# Mutations in a minibinder against an Actinomycetes single-stranded DNA-binding protein

The target is the single-stranded DNA-binding protein from Actinomycetes.

Target sequence: MTDSITISGFVATTPRHVITEAGLKITSFRLASNQRRFDRQKNQWVDGETNWYTVSTFRQLAENTATSVKKGERVIVTGRVRIRDWTGDEKSGTSIEVEADALGHDLTWGVSIFARRIIERETRPADAQAPEQEEPAAEEQGGDAEQQPLAAAVPF

Starting binder sequence: NEEEELLALLEAATTQEQLITWAEKFLNFIIRNPGKSKAAQEIKNLAEKRFAEVIPGLENKKEAREDQDIFFTMFSFLIYRQ

Modelled complex:
Amino acid sequence: MTDSITISGFVATTPRHVITEAGLKITSFRLASNQRRFDRQKNQWVDGETNWYTVSTFRQLAENTATSVKKGERVIVTGRVRIRDWTGDEKSGTSIEVEADALGHDLTWGVSIFARRIIERETRPADAQAPEQEEPAAEEQGGDAEQQPLAAAVPF
Amino acid sequence: NEEEELLALLEAATTQEQLITWAEKFLNFIIRNPGKSKAAQEIKNLAEKRFAEVIPGLENKKEAREDQDIFFTMFSFLIYRQ
Repeated sequence: MTDSITISGFVATTPRHVITEAGLKITSFRLASNQRRFDRQKNQWVDGETNWYTVSTFRQLAENTATSVKKGERVIVTGRVRIRDWTGDEKSGTSIEVEADALGHDLTWGVSIFARRIIERETRPADAQAPEQEEPAAEEQGGDAEQQPLAAAVPF
Repeated sequence: NEEEELLALLEAATTQEQLITWAEKFLNFIIRNPGKSKAAQEIKNLAEKRFAEVIPGLENKKEAREDQDIFFTMFSFLIYRQ
């Protein structure tokens, strides 16, 4: 059984994007979540403590996060949580680690422009599809939904 | 031996750049060796100790601690998914 969590806060470090030799994409960053709550006696929001998390994303989510999310932006993350205790020379601490299942901008704090990722190949290229090598150009409707071509990512 | 090389590089690391280079090599080791999760966990534990020894002496300690948290989170999830 794995513990699940949904958190929101601001991206406190520039997301670090790593691609391993085997091609696994990983994007990670620190998230600061202030525990604000509504104080009904004061009829206002009050600040609380800040919880710190380290968020990792993998595969397609990692690539999308690296291109979409920057330090200072506000996000919502849902995923699996682990807690790691550590001991150093002068102090010890606790790291709260989250493997994201999904991540997006928190629209309470701003606006976002969504573009569907169409470049995702329609089929697995490893063995199913002859020459569908991704060249930089042109993969017009290549998206995950991978269905009919959308009328671009634009039409609202 | 890949494990011995990895441990030797860890013990030789004294700068933030060397720690980061090591961390990237360790990511590749974990992915390349899914059947060695016990060895990976032992290496991770040793690495946590070594990072804790090196970071206090670095000029950019705050950034190095952020890097540590980031990489060790990656290690954790990659090892546990093995």

All structures and outcomes described here are computed, and none is confirmed by experiment.

## E66D

Given E66D in helix 4 of the binder, the model expects greatly improved binding. Glu66 rests against Thr13 in a target loop. The shorter Asp66 keeps that contact and adds packing and a salt bridge with the target's Arg30, which binder Ile70 now touches too. Since the charge is unchanged, the gain probably comes from better placement of the carboxylate. This mutant becomes the working design.

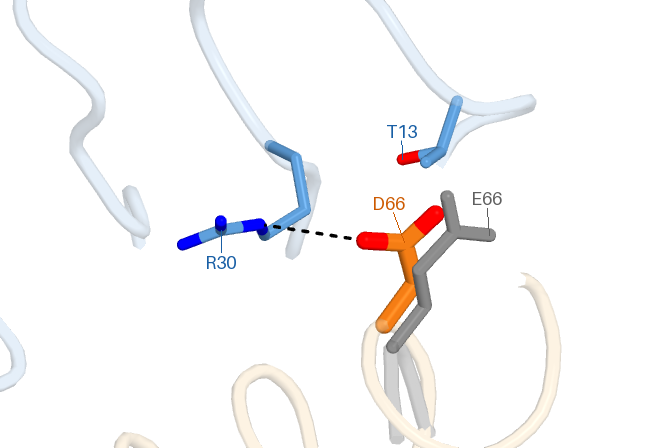
E66D with target Thr13 and Arg30, with the old side chain in gray, the new one in orange and target residues in blue. Each close-up shows one of several predicted models, with close polar atoms joined by dashes; some don't hold up in repeat predictions, and the text doesn't count them.

## D69G

D69G, also in helix 4, appears highly detrimental to predicted binding. Asp69 lies against the target's Arg30, forms salt bridges with Arg30 and Arg84, and hydrogen-bonds to Ser95. With glycine, the model cannot place the binder reliably. Removing the side chain forfeits these interactions and may also loosen the helix. Asp69 stays.

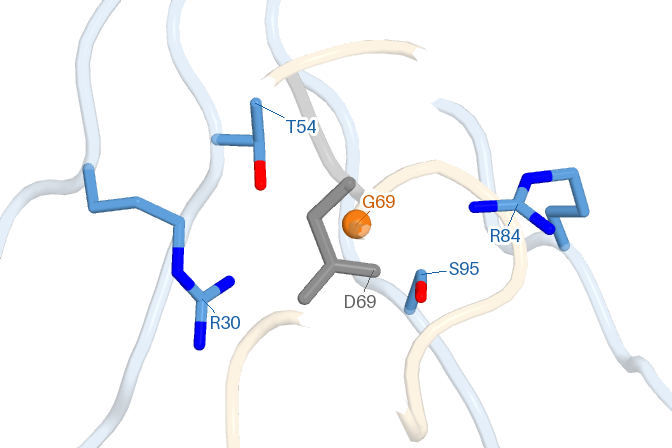
D69G overlaid on the earlier design's pose, with target Arg30, Thr54, Arg84 and Ser95.

## F71Q

The helix 4 mutation F71Q sharply weakens predicted binding to the target. Phe71 leans on Arg16 in a target strand, whereas the glutamine mutant has no dependable docked arrangement. An aromatic ring offers arginine a broad face and a possible cation–π interaction, which a flexible amide would struggle to replace. The mutation is dropped.

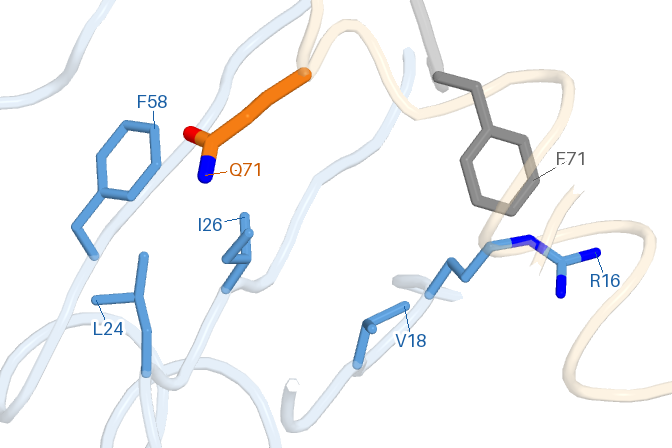
F71Q overlaid on the earlier design's pose, with target Arg16, Val18, Leu24, Ile26 and Phe58.

## I70Y

With I70Y, the model expects much diminished binding. Ile70, in helix 4, nestles among the target's Arg16, Ser28, Phe29 and Arg30. The tyrosine mutant's placement is uncertain, so its contacts cannot be read, but a long, rigid ring plausibly overfills a space suited to a compact hydrophobic group. The working design keeps Ile70.

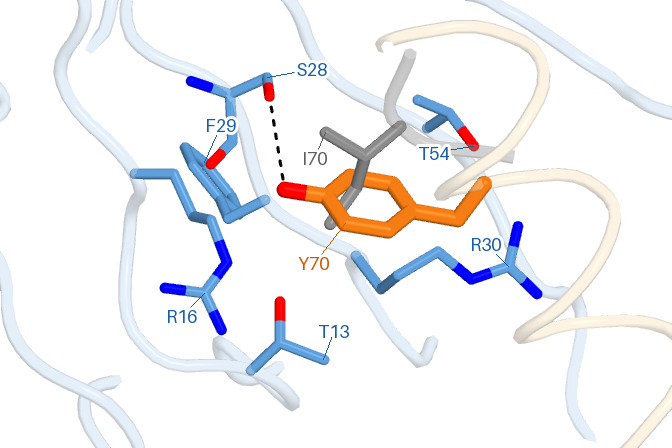
I70Y with target Thr13, Arg16, Ser28, Phe29, Arg30 and Thr54.

## M74F

M74F appears very harmful to binding in the prediction. Met74 extends from helix 4 to the target's strand residues Ile26 and Ser28, and no convincing complex emerges with phenylalanine. Both residues are hydrophobic, so shape is the likelier problem: methionine can bend to follow a surface in ways a ring cannot. Met74 is retained.

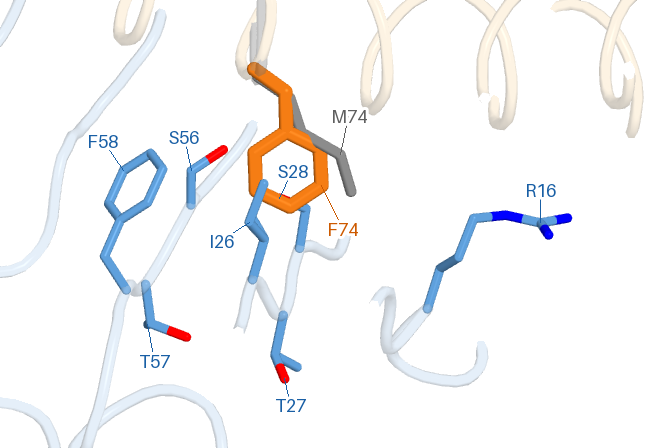
M74F overlaid on the earlier design's pose, with target residues including Ile26, Ser28, Ser56 and Phe58.

## D66R

The charge reversal D66R in helix 4 greatly weakens modelled binding. Asp66 touches the target's Thr13 and pairs with Arg30, but Arg66 only grazes Thr13. Binder Asp69 and Ile70 also stop packing against Arg30, and Ile70 leaves Phe29. Replacing Arg30's acidic partner with another positive charge seems to unsettle the whole patch. Asp66 stays.

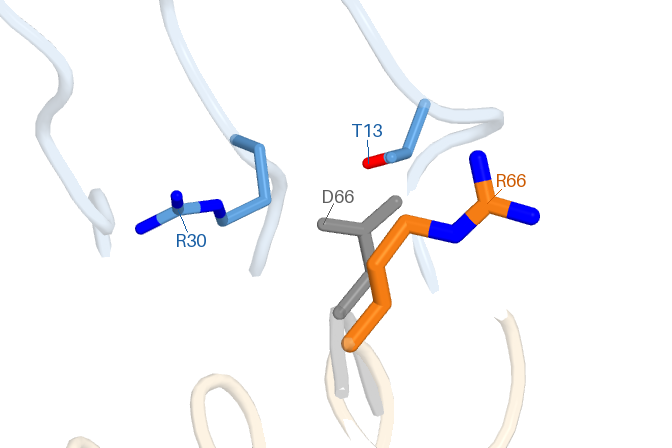
D66R with target Thr13 and Arg30.

## I70D

Given I70D, the model expects binding to fall steeply. The isoleucine's contacts with target Arg16, Ser28, Phe29 and Arg30 give way to a complex too uncertain to interpret. Despite the flanking arginines, this site apparently needs nonpolar packing, and partly burying a carboxylate would carry a desolvation cost. The mutant is set aside.

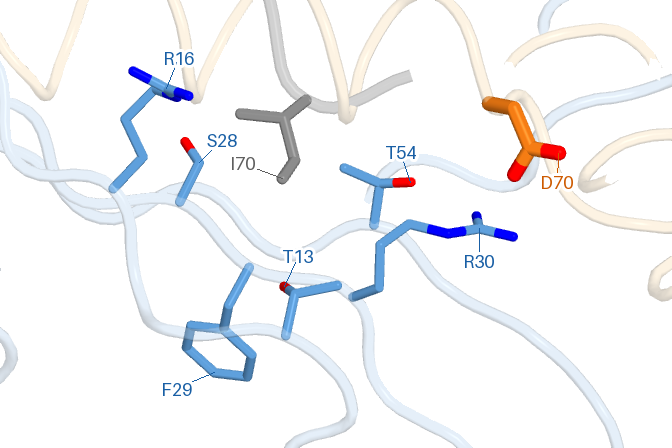
I70D overlaid on the earlier design's pose, with target Thr13, Arg16, Ser28, Phe29, Arg30 and Thr54.

## F71M

F71M appears strongly detrimental to computed binding. Where Phe71 sits against the target's Arg16, methionine makes only marginal contact. Farther along helix 4, binder Ser76 loses its hydrogen bond to target Glu97. Together with F71Q, this suggests that hydrophobicity alone is insufficient and that the flat ring matters. Phe71 remains.

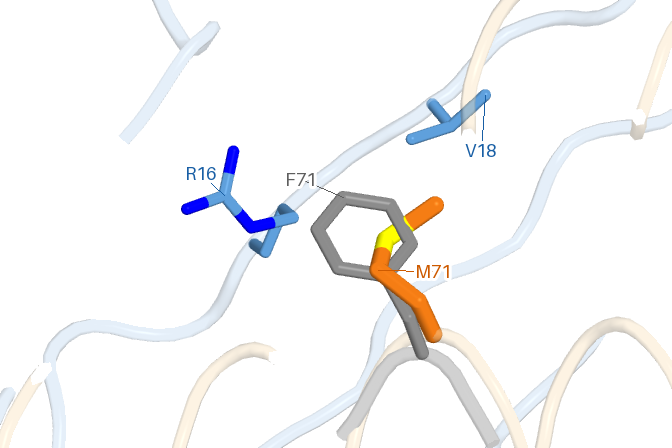
F71M with target Arg16 and Val18.

## T73R

In the middle of the helix 4 interface, T73R markedly weakens predicted binding. Thr73 fits against the target's strand residues Thr54 and Glu97. Arginine could in principle pair with Glu97, yet the model finds no trustworthy binding mode. There is probably too little room for so long a side chain. Thr73 is kept.

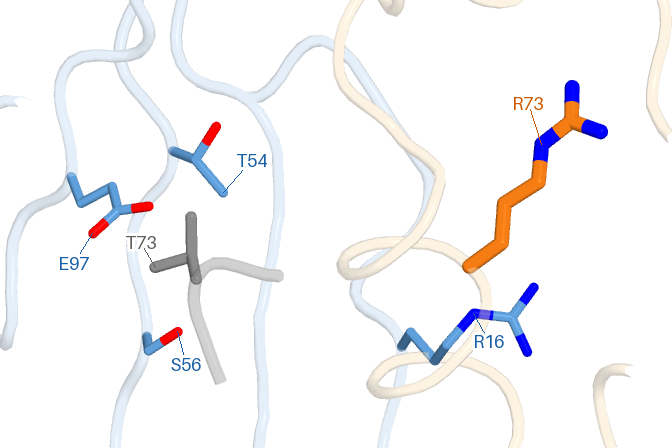
T73R overlaid on the earlier design's pose, with target Arg16, Thr54, Ser56 and Glu97.

## F77H

With F77H, the model expects far poorer binding. Phe77, late in helix 4, occupies a site formed by the target's Phe58, Arg82, Glu97, Val98 and Glu99. The histidine mutant cannot be docked with confidence. Its ring is smaller and more polar, and presumably serves less well against Phe58 and the nonpolar parts of the surrounding residues. Phe77 stays.

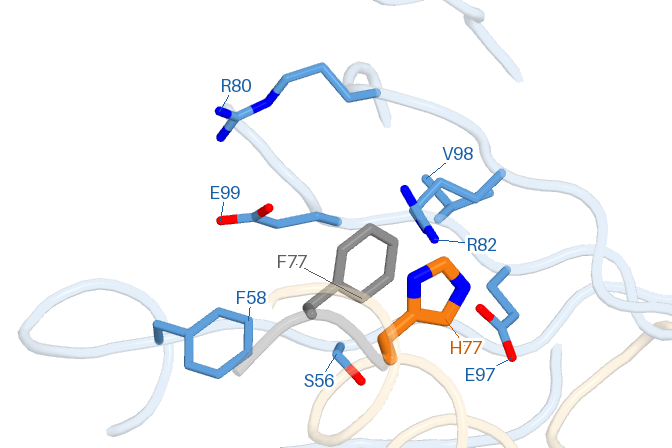
F77H overlaid on the earlier design's pose, with target residues including Phe58, Arg82, Glu97, Val98 and Glu99.

## D69F

D69F appears beneficial to predicted binding. Asp69's salt bridges with target Arg30 and Arg84 and its hydrogen bond to Ser95 give way to phenylalanine packing against Arg30 and Ser95. Binder Ser76 gains a backbone hydrogen bond with target Arg82, while binder Phe72 loses contact with Arg84.

Read alongside D69G, this suggests that the position needs a side chain to cover the target surface but does not need a charge. Asp66 still supplies an acidic partner for Arg30. D69F joins E66D in the working design.

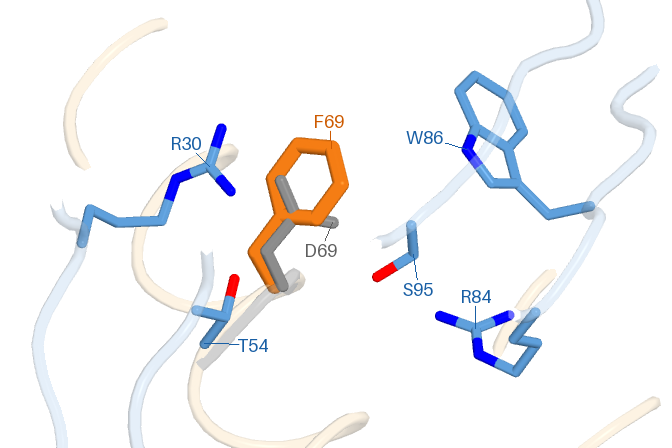
D69F with target Arg30, Thr54, Arg84, Trp86 and Ser95.

## I31V

The helix 2 mutation I31V strengthens predicted binding to the target. Ile31 presses against the target's Thr20 and Leu24, whereas valine only brushes these and Ala22. New contacts form elsewhere, joining binder Asn28 to Thr20, Leu78 to Leu24 and Pro56 to Asp89. The smaller side chain may let the rest of the binder settle closer. I31V is carried forward.

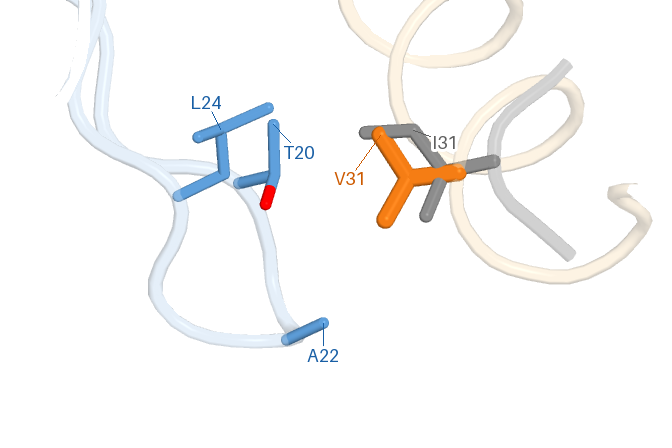
I31V with target Thr20, Ala22 and Leu24.

## F77R

Given F77R, the model expects severely diminished binding. Phe77 is enclosed by target Phe58, Arg82, Glu97, Val98 and Glu99, and with arginine the binder's position becomes unreliable. The nearby glutamates do not appear to compensate for the lost ring. As with histidine, the likely shortfall is hydrophobic packing. The mutation is not adopted.

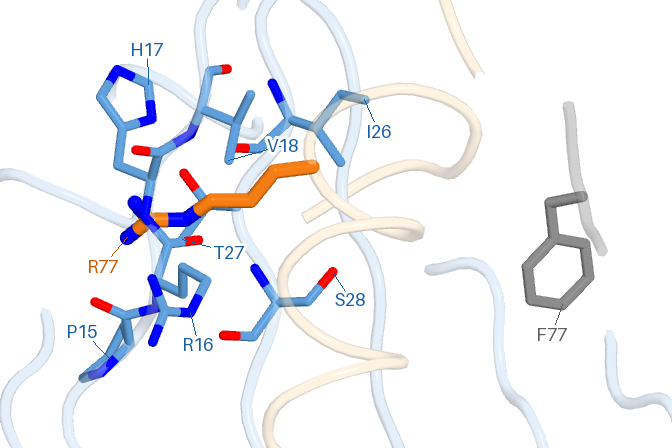
F77R overlaid on the earlier design's pose, with target residues including Arg16, Val18, Ile26 and Ser28.

## R65E

R65E, early in helix 4, appears inconsequential for predicted binding. Arg65 forms a salt bridge with Glu90 in a target loop, and Glu65 forms one with the adjacent Lys91 instead. Contacts of binder Pro56 with Asp89 and of Phe69 with Trp86 lapse without evident cost. The loop offers a partner for either charge, which may explain the tolerance. Arg65 stays.

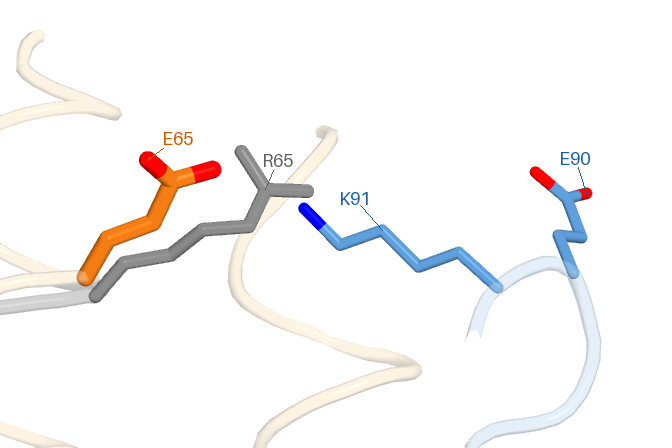
R65E with target Glu90 and Lys91.

## F71L

The aromatic-to-aliphatic mutation F71L weakens modelled binding. Leucine scarcely reaches the target's Arg16, against which the phenylalanine rests. Binder Met74 picks up Arg16 and Val18, and Ile70 picks up Ser28, while Leu78 loses Leu24. This repacking may soften the loss, which is milder than those seen with glutamine or methionine in an earlier working design. The ring still seems preferred, and Phe71 is retained.

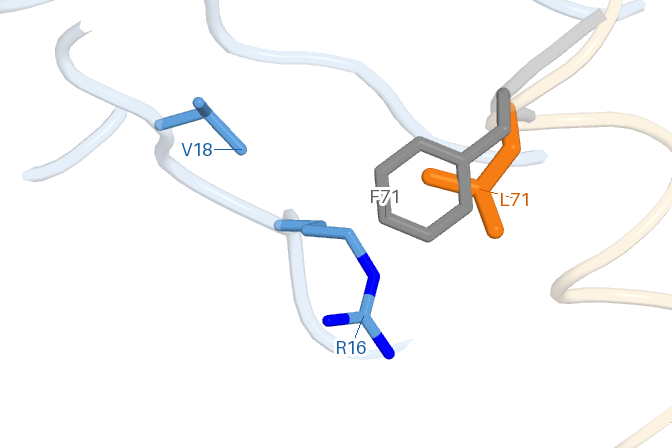
F71L with target Arg16 and Val18.

## I70Q

With I70Q, the model expects diminished binding. Ile70 here contacts target Arg16, Phe29 and Arg30. Glutamine keeps Phe29 and Arg30, adds Ser28 and hydrogen-bonds to Thr13, but gives up Arg16; binder Asn28 also loses Thr20. The new hydrogen bond apparently does not repay the loss of a compact nonpolar group, a preference consistent with the tyrosine and aspartate mutants. Ile70 stays.

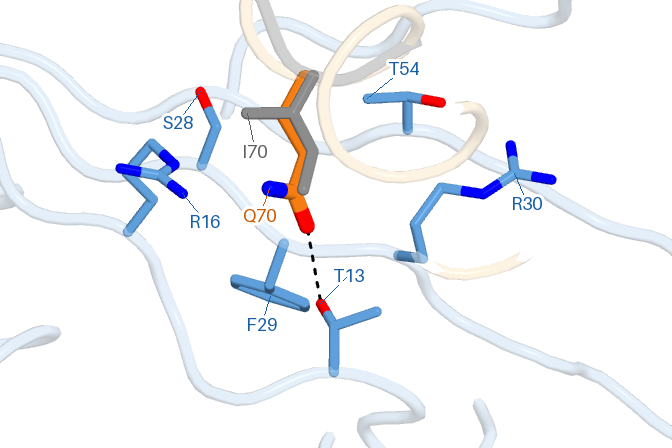
I70Q with target Thr13, Arg16, Ser28, Phe29, Arg30 and Thr54.

## E53R

E53R, in helix 3, appears to make little difference to predicted binding. Glu53 has no persistent contact with the target. Arginine only skims the loop residue Asp89, and binder Asn28 loses its contact with Thr20. The position is probably too peripheral for a complementary charge to matter. The working design is unchanged.

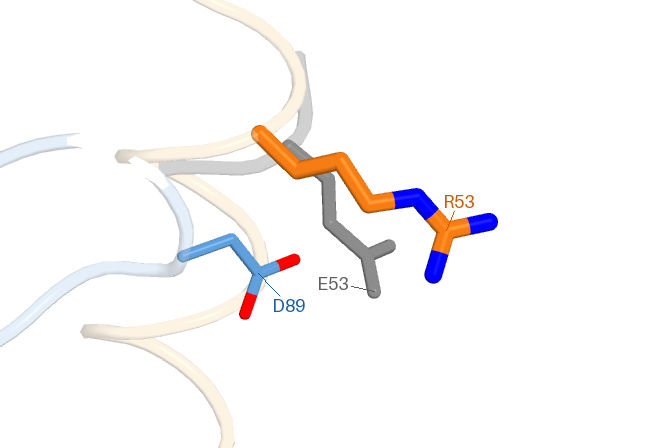
E53R with target Asp89.

## Q68A

The helix 4 truncation Q68A leaves predicted binding essentially as it is. Gln68 does not engage the target consistently. Alanine lies against the target's Trp86, while binder Pro56 loses contact with Asp89. These small changes at the edge of the interface may simply offset each other. Gln68 is kept.

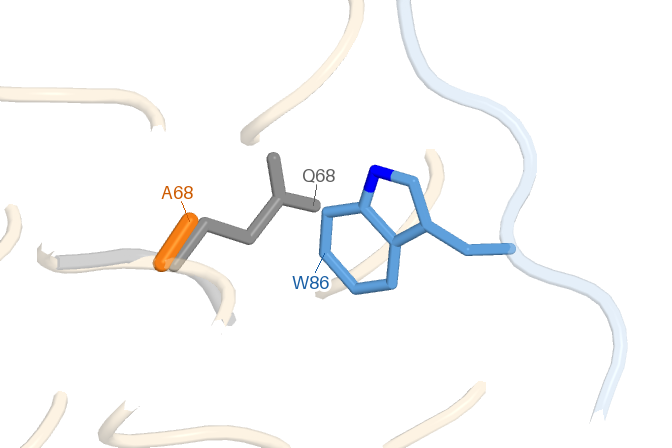
Q68A with target Trp86.

## The final design

The best design overall combines E66D, D69F and I31V. It is predicted to bind far better than the starting design, and its interface is modelled with confidence.

Final binder sequence: NEEEELLALLEAATTQEQLITWAEKFLNFIVRNPGKSKAAQEIKNLAEKRFAEVIPGLENKKEARDDQFIFFTMFSFLIYRQ

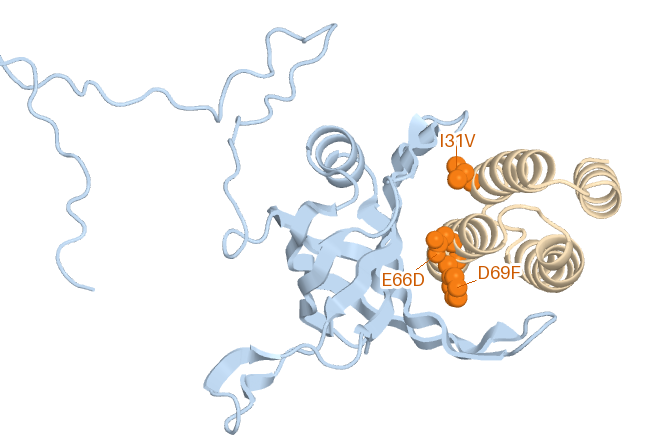
The final complex, with the target in pale blue, the binder in pale orange and the side chains that differ from the start as orange spheres.

## What the target wants from a binder

The predictions favor a helix laid across the target's strands, with binder positions 66, 69, 70, 71, 73, 74 and 77 carrying the interface. Around the target's Arg30, they favor a short acid at 66, a phenylalanine at 69 that also reaches Trp86 and Ser95, and a compact, branched hydrophobic residue at 70. The ring of Phe71 suits target Arg16, and that of Phe77 suits the site formed by Phe58, Arg82 and Glu97 to Glu99. Between them, the small Thr73 fits against Thr54 and Glu97 and the flexible Met74 against Ile26 and Ser28, although each is compared with only one alternative.

On helix 2, the predictions prefer valine to isoleucine at 31, beside the target's Thr20 and Leu24. Binder positions 53, 65 and 68 tolerate the mutations tried but gain nothing from them.

The model disfavors a positive charge at 66, glycine at 69, bulkier side chains at 70, 73 or 74, polar residues at 70 or 77, and loss of the ring at 71. Although the target surface is rich in charged residues, a nearby opposite charge is a poor guide by itself: the predictions favor a well-placed salt bridge at 66 and closely fitting, largely nonpolar side chains through the center of the interface.